# Shaping a nanobody interface against peroxiredoxin

The target is a bacterial peroxiredoxin: MMENNKKMLVFCGSDDPSKSFPPFMLGCGAQAMDMELTLFFTLSGLNIIRRGYAERIQLPGAPKTLPEFLQIAKENGARFIACSAAFPILGIKGDDFIEGVEYGGIAEFVSLAEEADVVLTFC

The starting nanobody, numbered sequentially, is: QVQLVESGGGSVQAGGSLRLSCAASGNTSSIDFMGWFRQGPGKEREGVASIFLSVGLTYYTDSVKGRFTISQDNAKNTIYLQMNSLKPEDTAMYFCAGWRDNKEVSRELDEVEYWGRGTQVTVSS

The predicted pose of the binder on its target:
Amino acid sequence: MMENNKKMLVFCGSDDPSKSFPPFMLGCGAQAMDMELTLFFTLSGLNIIRRGYAERIQLPGAPKTLPEFLQIAKENGARFIACSAAFPILGIKGDDFIEGVEYGGIAEFVSLAEEADVVLTFC
Amino acid sequence: QVQLVESGGGSVQAGGSLRLSCAASGNTSSIDFMGWFRQGPGKEREGVASIFLSVGLTYYTDSVKGRFTISQDNAKNTIYLQMNSLKPEDTAMYFCAGWRDNKEVSRELDEVEYWGRGTQVTVSS
């Protein structure tokens, strides 16, 4: 049996419900299988982790709301990384995001992807 | 330290074009991005466009998308802002800026580190 330290990296580039819910459905599932989960948010996907925004993203028939999914993933140790590359131009501040969000640049995503066992992309 | 020198500002009628230049000198390896900010009369300074110098990835604020183009000359440590279809609301002091990408995990965002003196752009009706 391989070690139980497999890593899943999920690229979240869109706040469309069909692209914002599956990262958590699959990501939380990966955590239940003892994988380390990292979610990397960019483009409109940054809205998923903005304060008060996830409540506005709705998928009819989903078993949980997006805020509930965010909380579950966080409680199970997921890393939420916001891509900071455009932040100065867009005027984005750290208070714009939910508690516990980390900031990383383009090089950090590439480094994480190189080490990941599974990379999923939702754009 | 990094020094940023803008040029190319001036007056133009609405619908016209201007091209701004910003030359960087000094310890330019200490910056990952260069970009343009502007401050209009009675307004706060706002971002306009930026470029990730190593790969040429560009970002624009919504108010200038499709009208402004940021570019770079890799050999000269210089960026440009081509400003087309200018409107009176584009009137502002335009500042060149330089900053680093976030390479460490942080809950706070770094401020823009280097600023030019600015160049005035005036667009008349």
């Amino acid at each position: 049996m391989m070690e139980n330290n497999k890593k899943m990296l999920v690229f979240c580039g869109s706040d469309d419900p069909s692209k914002s819910f599956p990262p958590f459905m699959l990501g939380c599932g990966a955590q239940a299988m003892d994988m380390e989960l990292t979610l990397f948010f960019t483009l409109s996907g940054l809205n998923i982790i903005r304060r008060g925004y996830a409540e506005r993203i709705q998928l009819p028939g989903a078993p949980k709301t997006l805020p509930e999914f965010l909380q579950i993933a966080k409680e199970n140790g997921a890393r939420f990384i916001a891509c900071s590359a455009a932040f100065p131009i867009l005027g984005i501040k750290g208070d714009d995001f939910i508690e516990g969000v980390e900031y990383g640049g383009i090089a950090e995503f590439v480094s994480l992807a190189e080490e990941a066992d599974v990379v999923l992309t939702f754009c | 330290q990094v020094q940023l020198v803008e040029s190319g500002g001036g007056s133009v009628q609405a619908g016209g074009s201007l091209r701004l230049s910003c030359a960087a000198s000094g310890n330019t390896s200490s910056i990952d991005f260069m970009g343009w900010f502007r401050q209009g009369p009675g307004k706060e300074r706002e971002g306009v466009a930026s470029i990730f110098l190593s790969v040429g990835l560009t970002y624009y604020t919504d108010s200038v998308k499709g009208r402004f183009t940021i570019s770079q000359d890799n050999a000269k440590n210089t960026i440009y802002l081509q400003m087309n279809s200018l409107k009176p609301e584009d009137t502002a002091m335009y500042f060149c800026a330089g900053w680093r990408d976030n390479k460490e995990v942080s809950r706070e965002l770094d401020e823009v580190e280097y600023w030019g003196r600015g160049t005035q752009v005036t667009v008349s009706s």

All structures and binding outcomes here come from computation rather than measurement.

## The CDR1 and CDR2 surface

The first mutant is F33W+S106I. Binder Phe33 rests against target Ala85, and binder Ser106 shares a backbone hydrogen bond with target Tyr103. The pair is predicted to bind far worse than the starting design, which remains the running best. No reliable bound model emerges, so contacts cannot explain why.

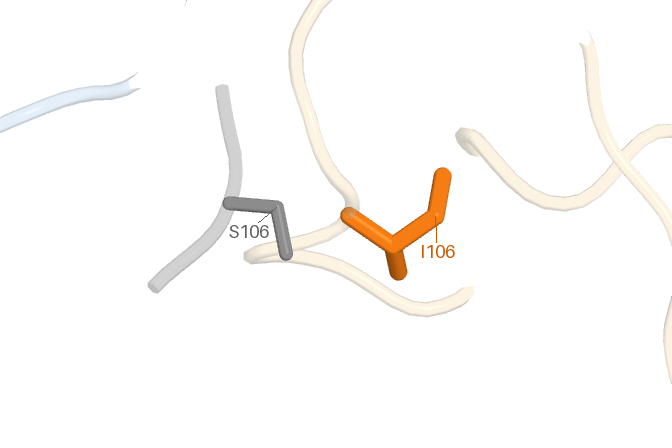
S106I is shown with no target residue near enough to draw; close-ups use gray for old side chains, orange for new ones and blue for the target. Dashes in these pictures mark polar contacts in a single prediction; the text follows the consensus of the predictions, so the two can differ.

In F33W+L57I+Y59I, the outgoing Phe33 touches target Ala85, Leu57 grazes target Ile106, and Tyr59 covers target Ala85 and Ala86. This combination is expected to enhance affinity and becomes the running best. Binder Trp33 and Ile57 now both lie against target Ile106, while binder Ile59 and Thr61 reach target Ile89 as binder Trp99 loses it. Fuller burial of these two isoleucines probably helps. Since Trp33 is accommodated here, suspicion for the earlier loss shifts toward S106I.

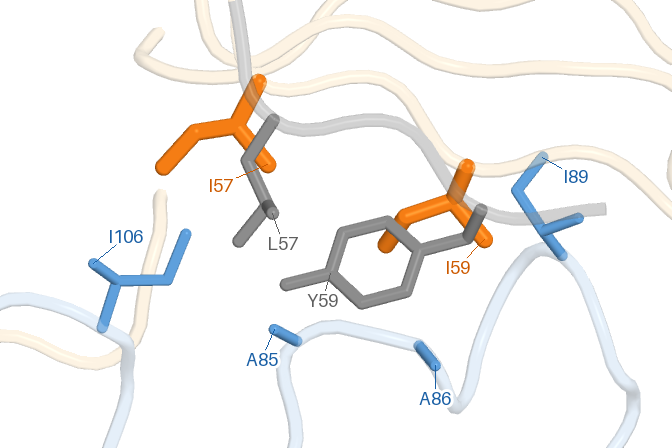
Y59I and L57I appear with target Ala85, Ala86, Ile89 and Ile106.

## CDR3 along the target strand

I59Y+R107D+E111P replaces Ile59, which touches target Ala85, Ala86 and Ile89; Arg107, which meets target Gly100 and Glu102; and Glu111, which has no steady partner. It is predicted to be very harmful, and the nanobody cannot be placed with confidence. Aspartate may be repelled by target Glu102, or proline may distort CDR3.

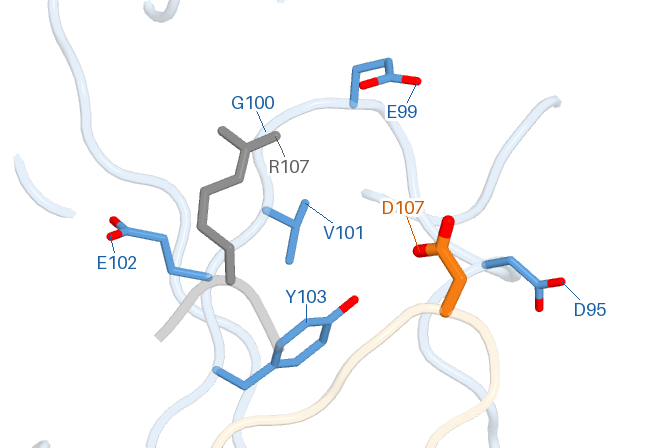
R107D is overlaid on the earlier pose, near target Glu99, Gly100 and Glu102.

Next comes N102L+D110V. Binder Asn102 touches target Gly104 and hydrogen-bonds to target Ser84 and the Gly105 backbone, while binder Asp110 makes no lasting contact. Predicted to bind more tightly, this mutant becomes the running best. Leu102 gives up those hydrogen bonds and lies against target Tyr103 and Gly104, and Val110 just brushes target Pro88. Binder Trp99 regains target Ile89, while binder Arg107 loosens. Nonpolar packing may outweigh the lost bonds, since burying polar groups means stripping away their water, but neither substitution is tested alone.

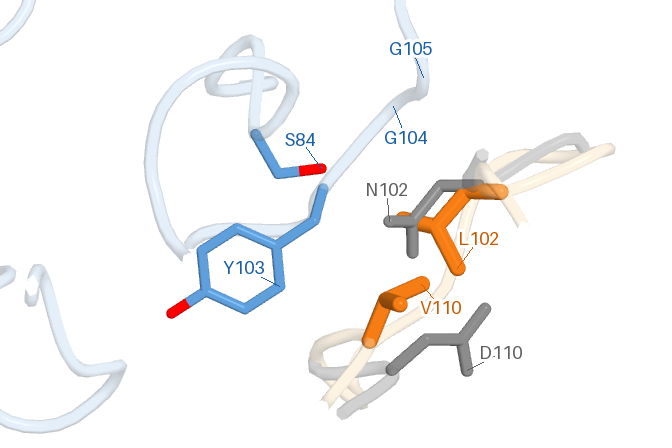
N102L and D110V are shown with target Ser84, Tyr103, Gly104 and Gly105.

I57H+L102F+S106I alters the binder's contacts with target Ile106, with Tyr103 and Gly104, and with the Tyr103 backbone, respectively. The substitutions are predicted to destabilize the complex greatly. His57 has no steady partner, Phe102 shifts to target Ala107, and Ile106 touches target Glu102 without the backbone bond. The bulkier residues may push CDR3 out of line with the strand.

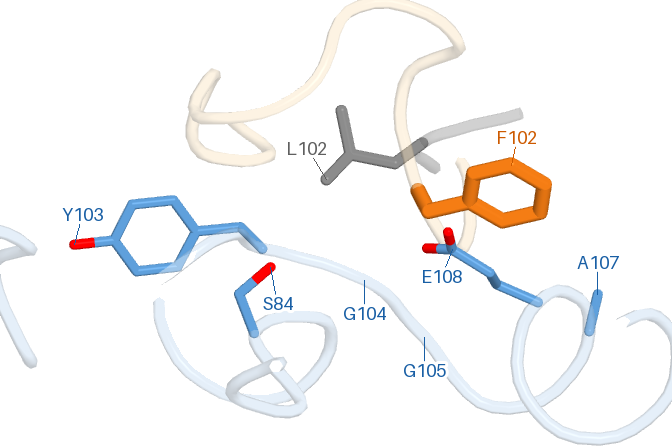
L102F appears with target Tyr103, Gly104 and Ala107.

W33M+L102G removes the ring touching target Ala85 and Ile106 and the side chain covering target Tyr103 and Gly104. Much weaker binding is predicted. Met33 keeps only target Ala85, and binder Ile57 also loses target Ile106. Gly102 restores the backbone bond to target Gly105, apparently too little to repay the lost packing.

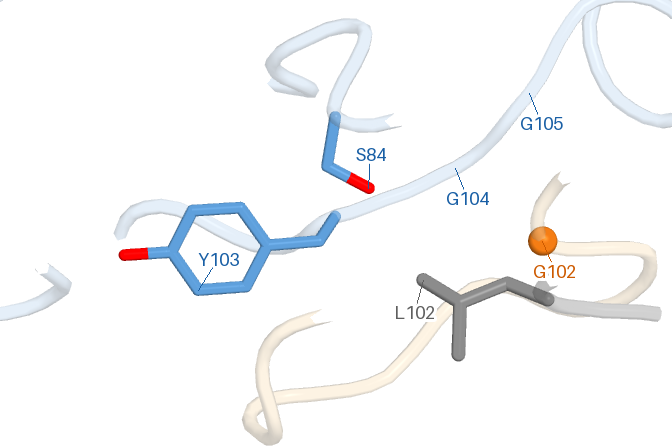
L102G is drawn beside target Ser84, Tyr103, Gly104 and Gly105.

In S50M+L102V+S106I, the old Ser50 touches target Ile89, while Leu102 and Ser106 both engage target Tyr103. The mutant is expected to reduce affinity sharply. Met50 spreads onto target Ala85 and Ala86 as binder Ile59 leaves them, suggesting competition for space. The shorter Val102 reaches only target Gly104, although binder Ile106 keeps the backbone bond this time.

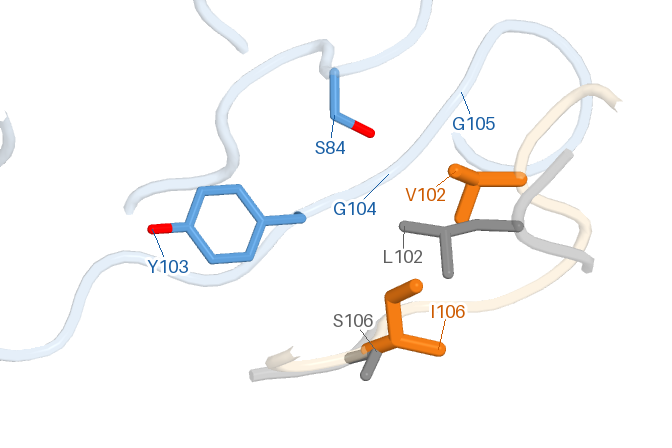
L102V and S106I appear with target Ser84, Tyr103, Gly104 and Gly105.

## The rim and the flanks of CDR3

T28I+E108M changes peripheral residues: binder Thr28 has no steady contact, and binder Glu108 only skims target Tyr103. The pair is predicted to be helpful and is carried forward as the running best. Ile28 still lacks a partner, Met108 remains marginal, and binder Ile59 loses target Ala85. These contacts do not explain the gain, though removing a negative charge near an acidic stretch of the target might contribute.

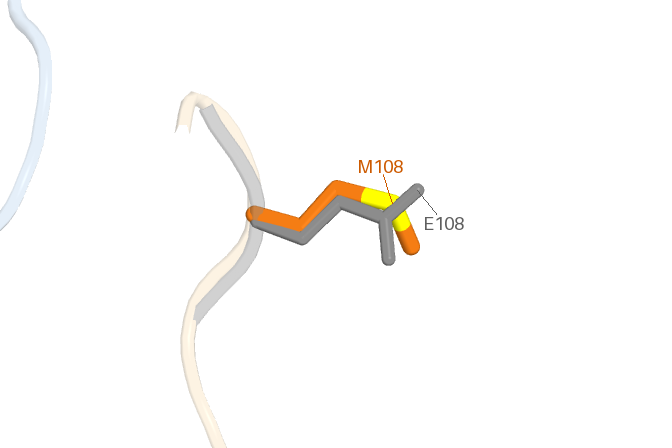
E108M is shown with no target residue close enough to draw.

W33M+S106N+L109S changes Trp33 on target Ala85 and Ile106, Ser106 on the target backbone, and Leu109 among target Phe87, Lys93 and Tyr103. This mutant is predicted to bind far more weakly. Asn106 keeps the backbone bond, but Ser109 loses target Lys93, and binder Met33, Ile57 and Asp101 no longer pack against target Ile106. Thinner nonpolar coverage is a likely cause.

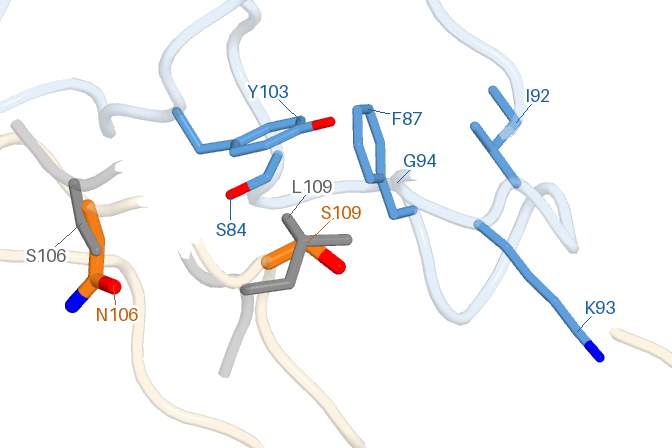
L109S and S106N are drawn with target Phe87, Lys93 and Tyr103.

W33Y+V105T replaces the tryptophan on target Ala85 and Ile106 and the valine against target Ile81, Glu102 and Glu108. A large reduction in affinity is expected. Tyr33 keeps both partners, but binder Ile57 loses target Ile106 and binder Ile59 loses target Ile89. Thr105 trades target Ile81 for hydrogen bonds to target Arg79 and Glu108, which may add little where water competes for them.

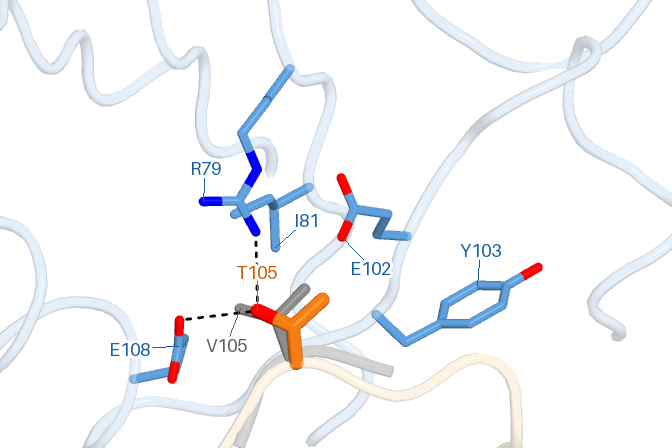
V105T appears among target Arg79, Ile81, Glu102 and Glu108.

I57V+L102N changes the side chains lying on target Ile106 and on target Tyr103 and Gly104. It is predicted to bind much worse. Val57 still reaches its partner, and Asn102 recovers its hydrogen bonds but leaves target Tyr103. This supports the inference that covering the tyrosine matters more than those bonds, although the smaller Val57 may share the blame.

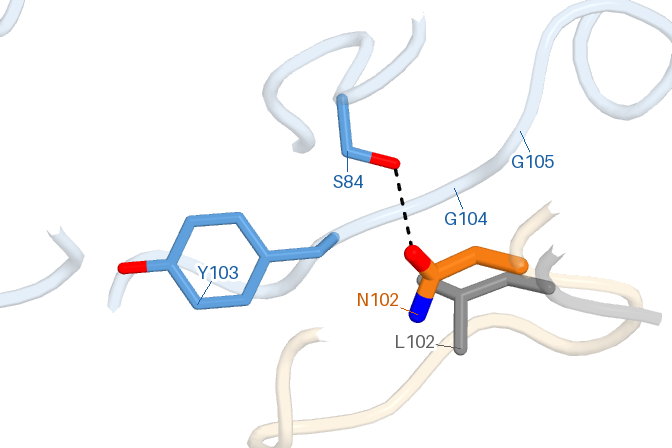
L102N is shown with target Ser84, Tyr103, Gly104 and Gly105.

In F52H+V105P+R107E, the old Phe52 touches target Ile106, Val105 meets target Ile81, Glu102 and Glu108, and Arg107 grazes target Glu102 and Tyr103. The set is predicted to destabilize the complex severely, yet the contacts hardly change. Possible causes include the greater polarity of histidine, backbone strain from proline and a new negative charge near target Glu102.

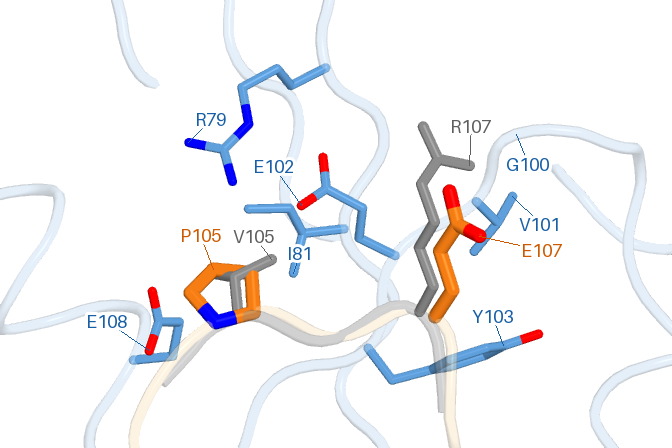
V105P and R107E appear with target Ile81, Glu102, Tyr103 and Glu108.

## Around the target's short helix and neighboring strand

S50I+I57M+S106D replaces residues that meet target Ile89, Ile106 and the Tyr103 backbone, respectively. It is predicted to be strongly harmful, and no dependable complex is modelled. Crowding at binder position 50 or added negative charge could be responsible, but both are conjecture.

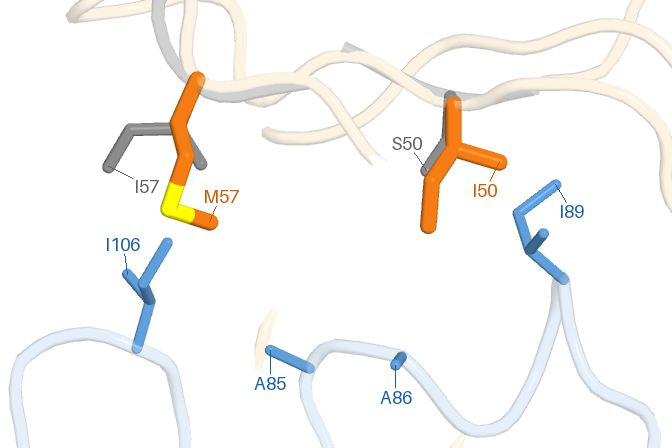
S50I and I57M are overlaid on the earlier pose with target Ala85, Ala86, Ile89 and Ile106.

I59Y+L102N+E104H changes Ile59 on target Ala86 and Ile89, Leu102 on target Tyr103 and Gly104, and Glu104, which brushes target Tyr103 and Glu108. Far weaker binding is predicted. His104 stays peripheral, and Asn102 again exchanges target Tyr103 for hydrogen bonds. Target Ile89 loses binder positions 59, 61 and 99, so uncovering it plausibly adds to the cost.

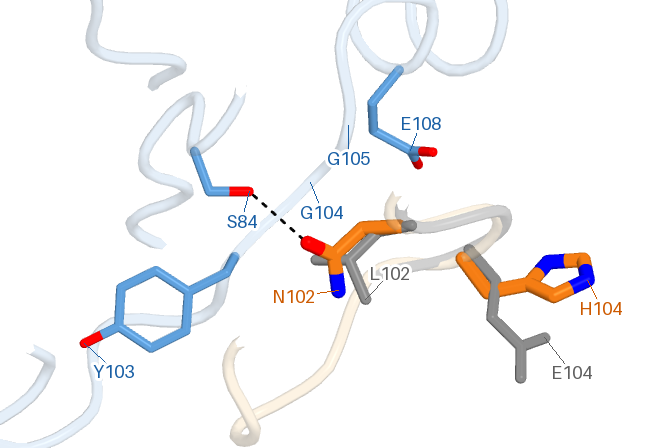
L102N and E104H are drawn with target Ser84, Tyr103, Gly104, Gly105 and Glu108.

I59P+L109F replaces the isoleucine against target Ala86 and Ile89 and the leucine against target Phe87, Lys93 and Tyr103. The pair is expected to reduce affinity greatly. Phe109 additionally reaches target Ile92 and Gly94, but binder Pro59, Thr61 and Trp99 all miss target Ile89. Proline, lacking a backbone NH, may disturb the binder strand that supports this packing.

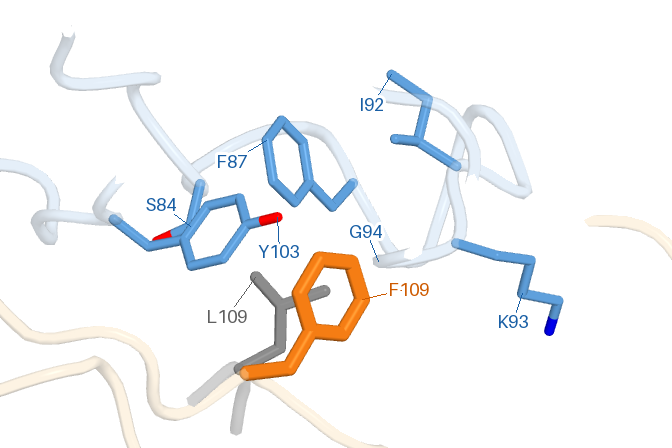
L109F appears with target Phe87, Ile92, Lys93, Gly94 and Tyr103.

## The whole interface

The best design overall carries T28I+F33W+L57I+Y59I+N102L+E108M+D110V. Its interface is modelled with confidence, and it is predicted to bind far better than the start.

Its sequence is: QVQLVESGGGSVQAGGSLRLSCAASGNISSIDWMGWFRQGPGKEREGVASIFLSVGITIYTDSVKGRFTISQDNAKNTIYLQMNSLKPEDTAMYFCAGWRDLKEVSRMLVEVEYWGRGTQVTVSS

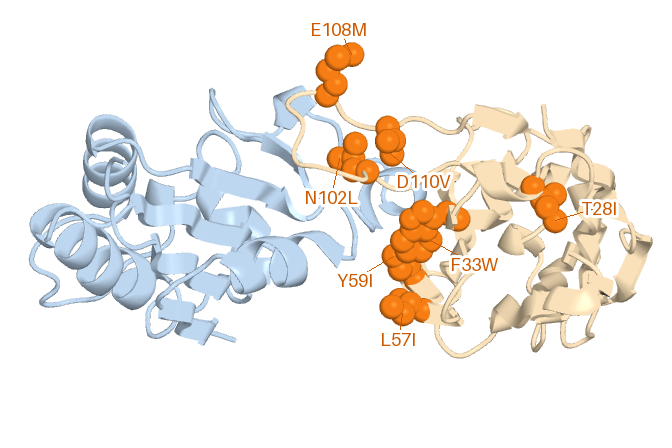
The final complex shows the target in pale blue, the binder in pale orange and the substituted side chains as orange spheres.

The predictions favor nonpolar coverage of target Ile89, Tyr103 and Ile106, although substitutions come in groups, so individual preferences remain inferences. Aromatic Trp33 and Phe52 and aliphatic Ile57 of the binder surround target Ile106. Branched Ile59 and small Ser50 join binder Phe37, Thr61 and Trp99 around target Ile89.

In CDR3, the predictions favor leucines at 102 and 109 against target Tyr103, valine at 105 against target Ile81, and Asp101 and Ser106 hydrogen-bonded to the target backbone. They argue against trading packing for hydrogen bonds, replacing binder Ser106, enlarging binder Ser50, introducing prolines, or adding negative charge near target Glu102.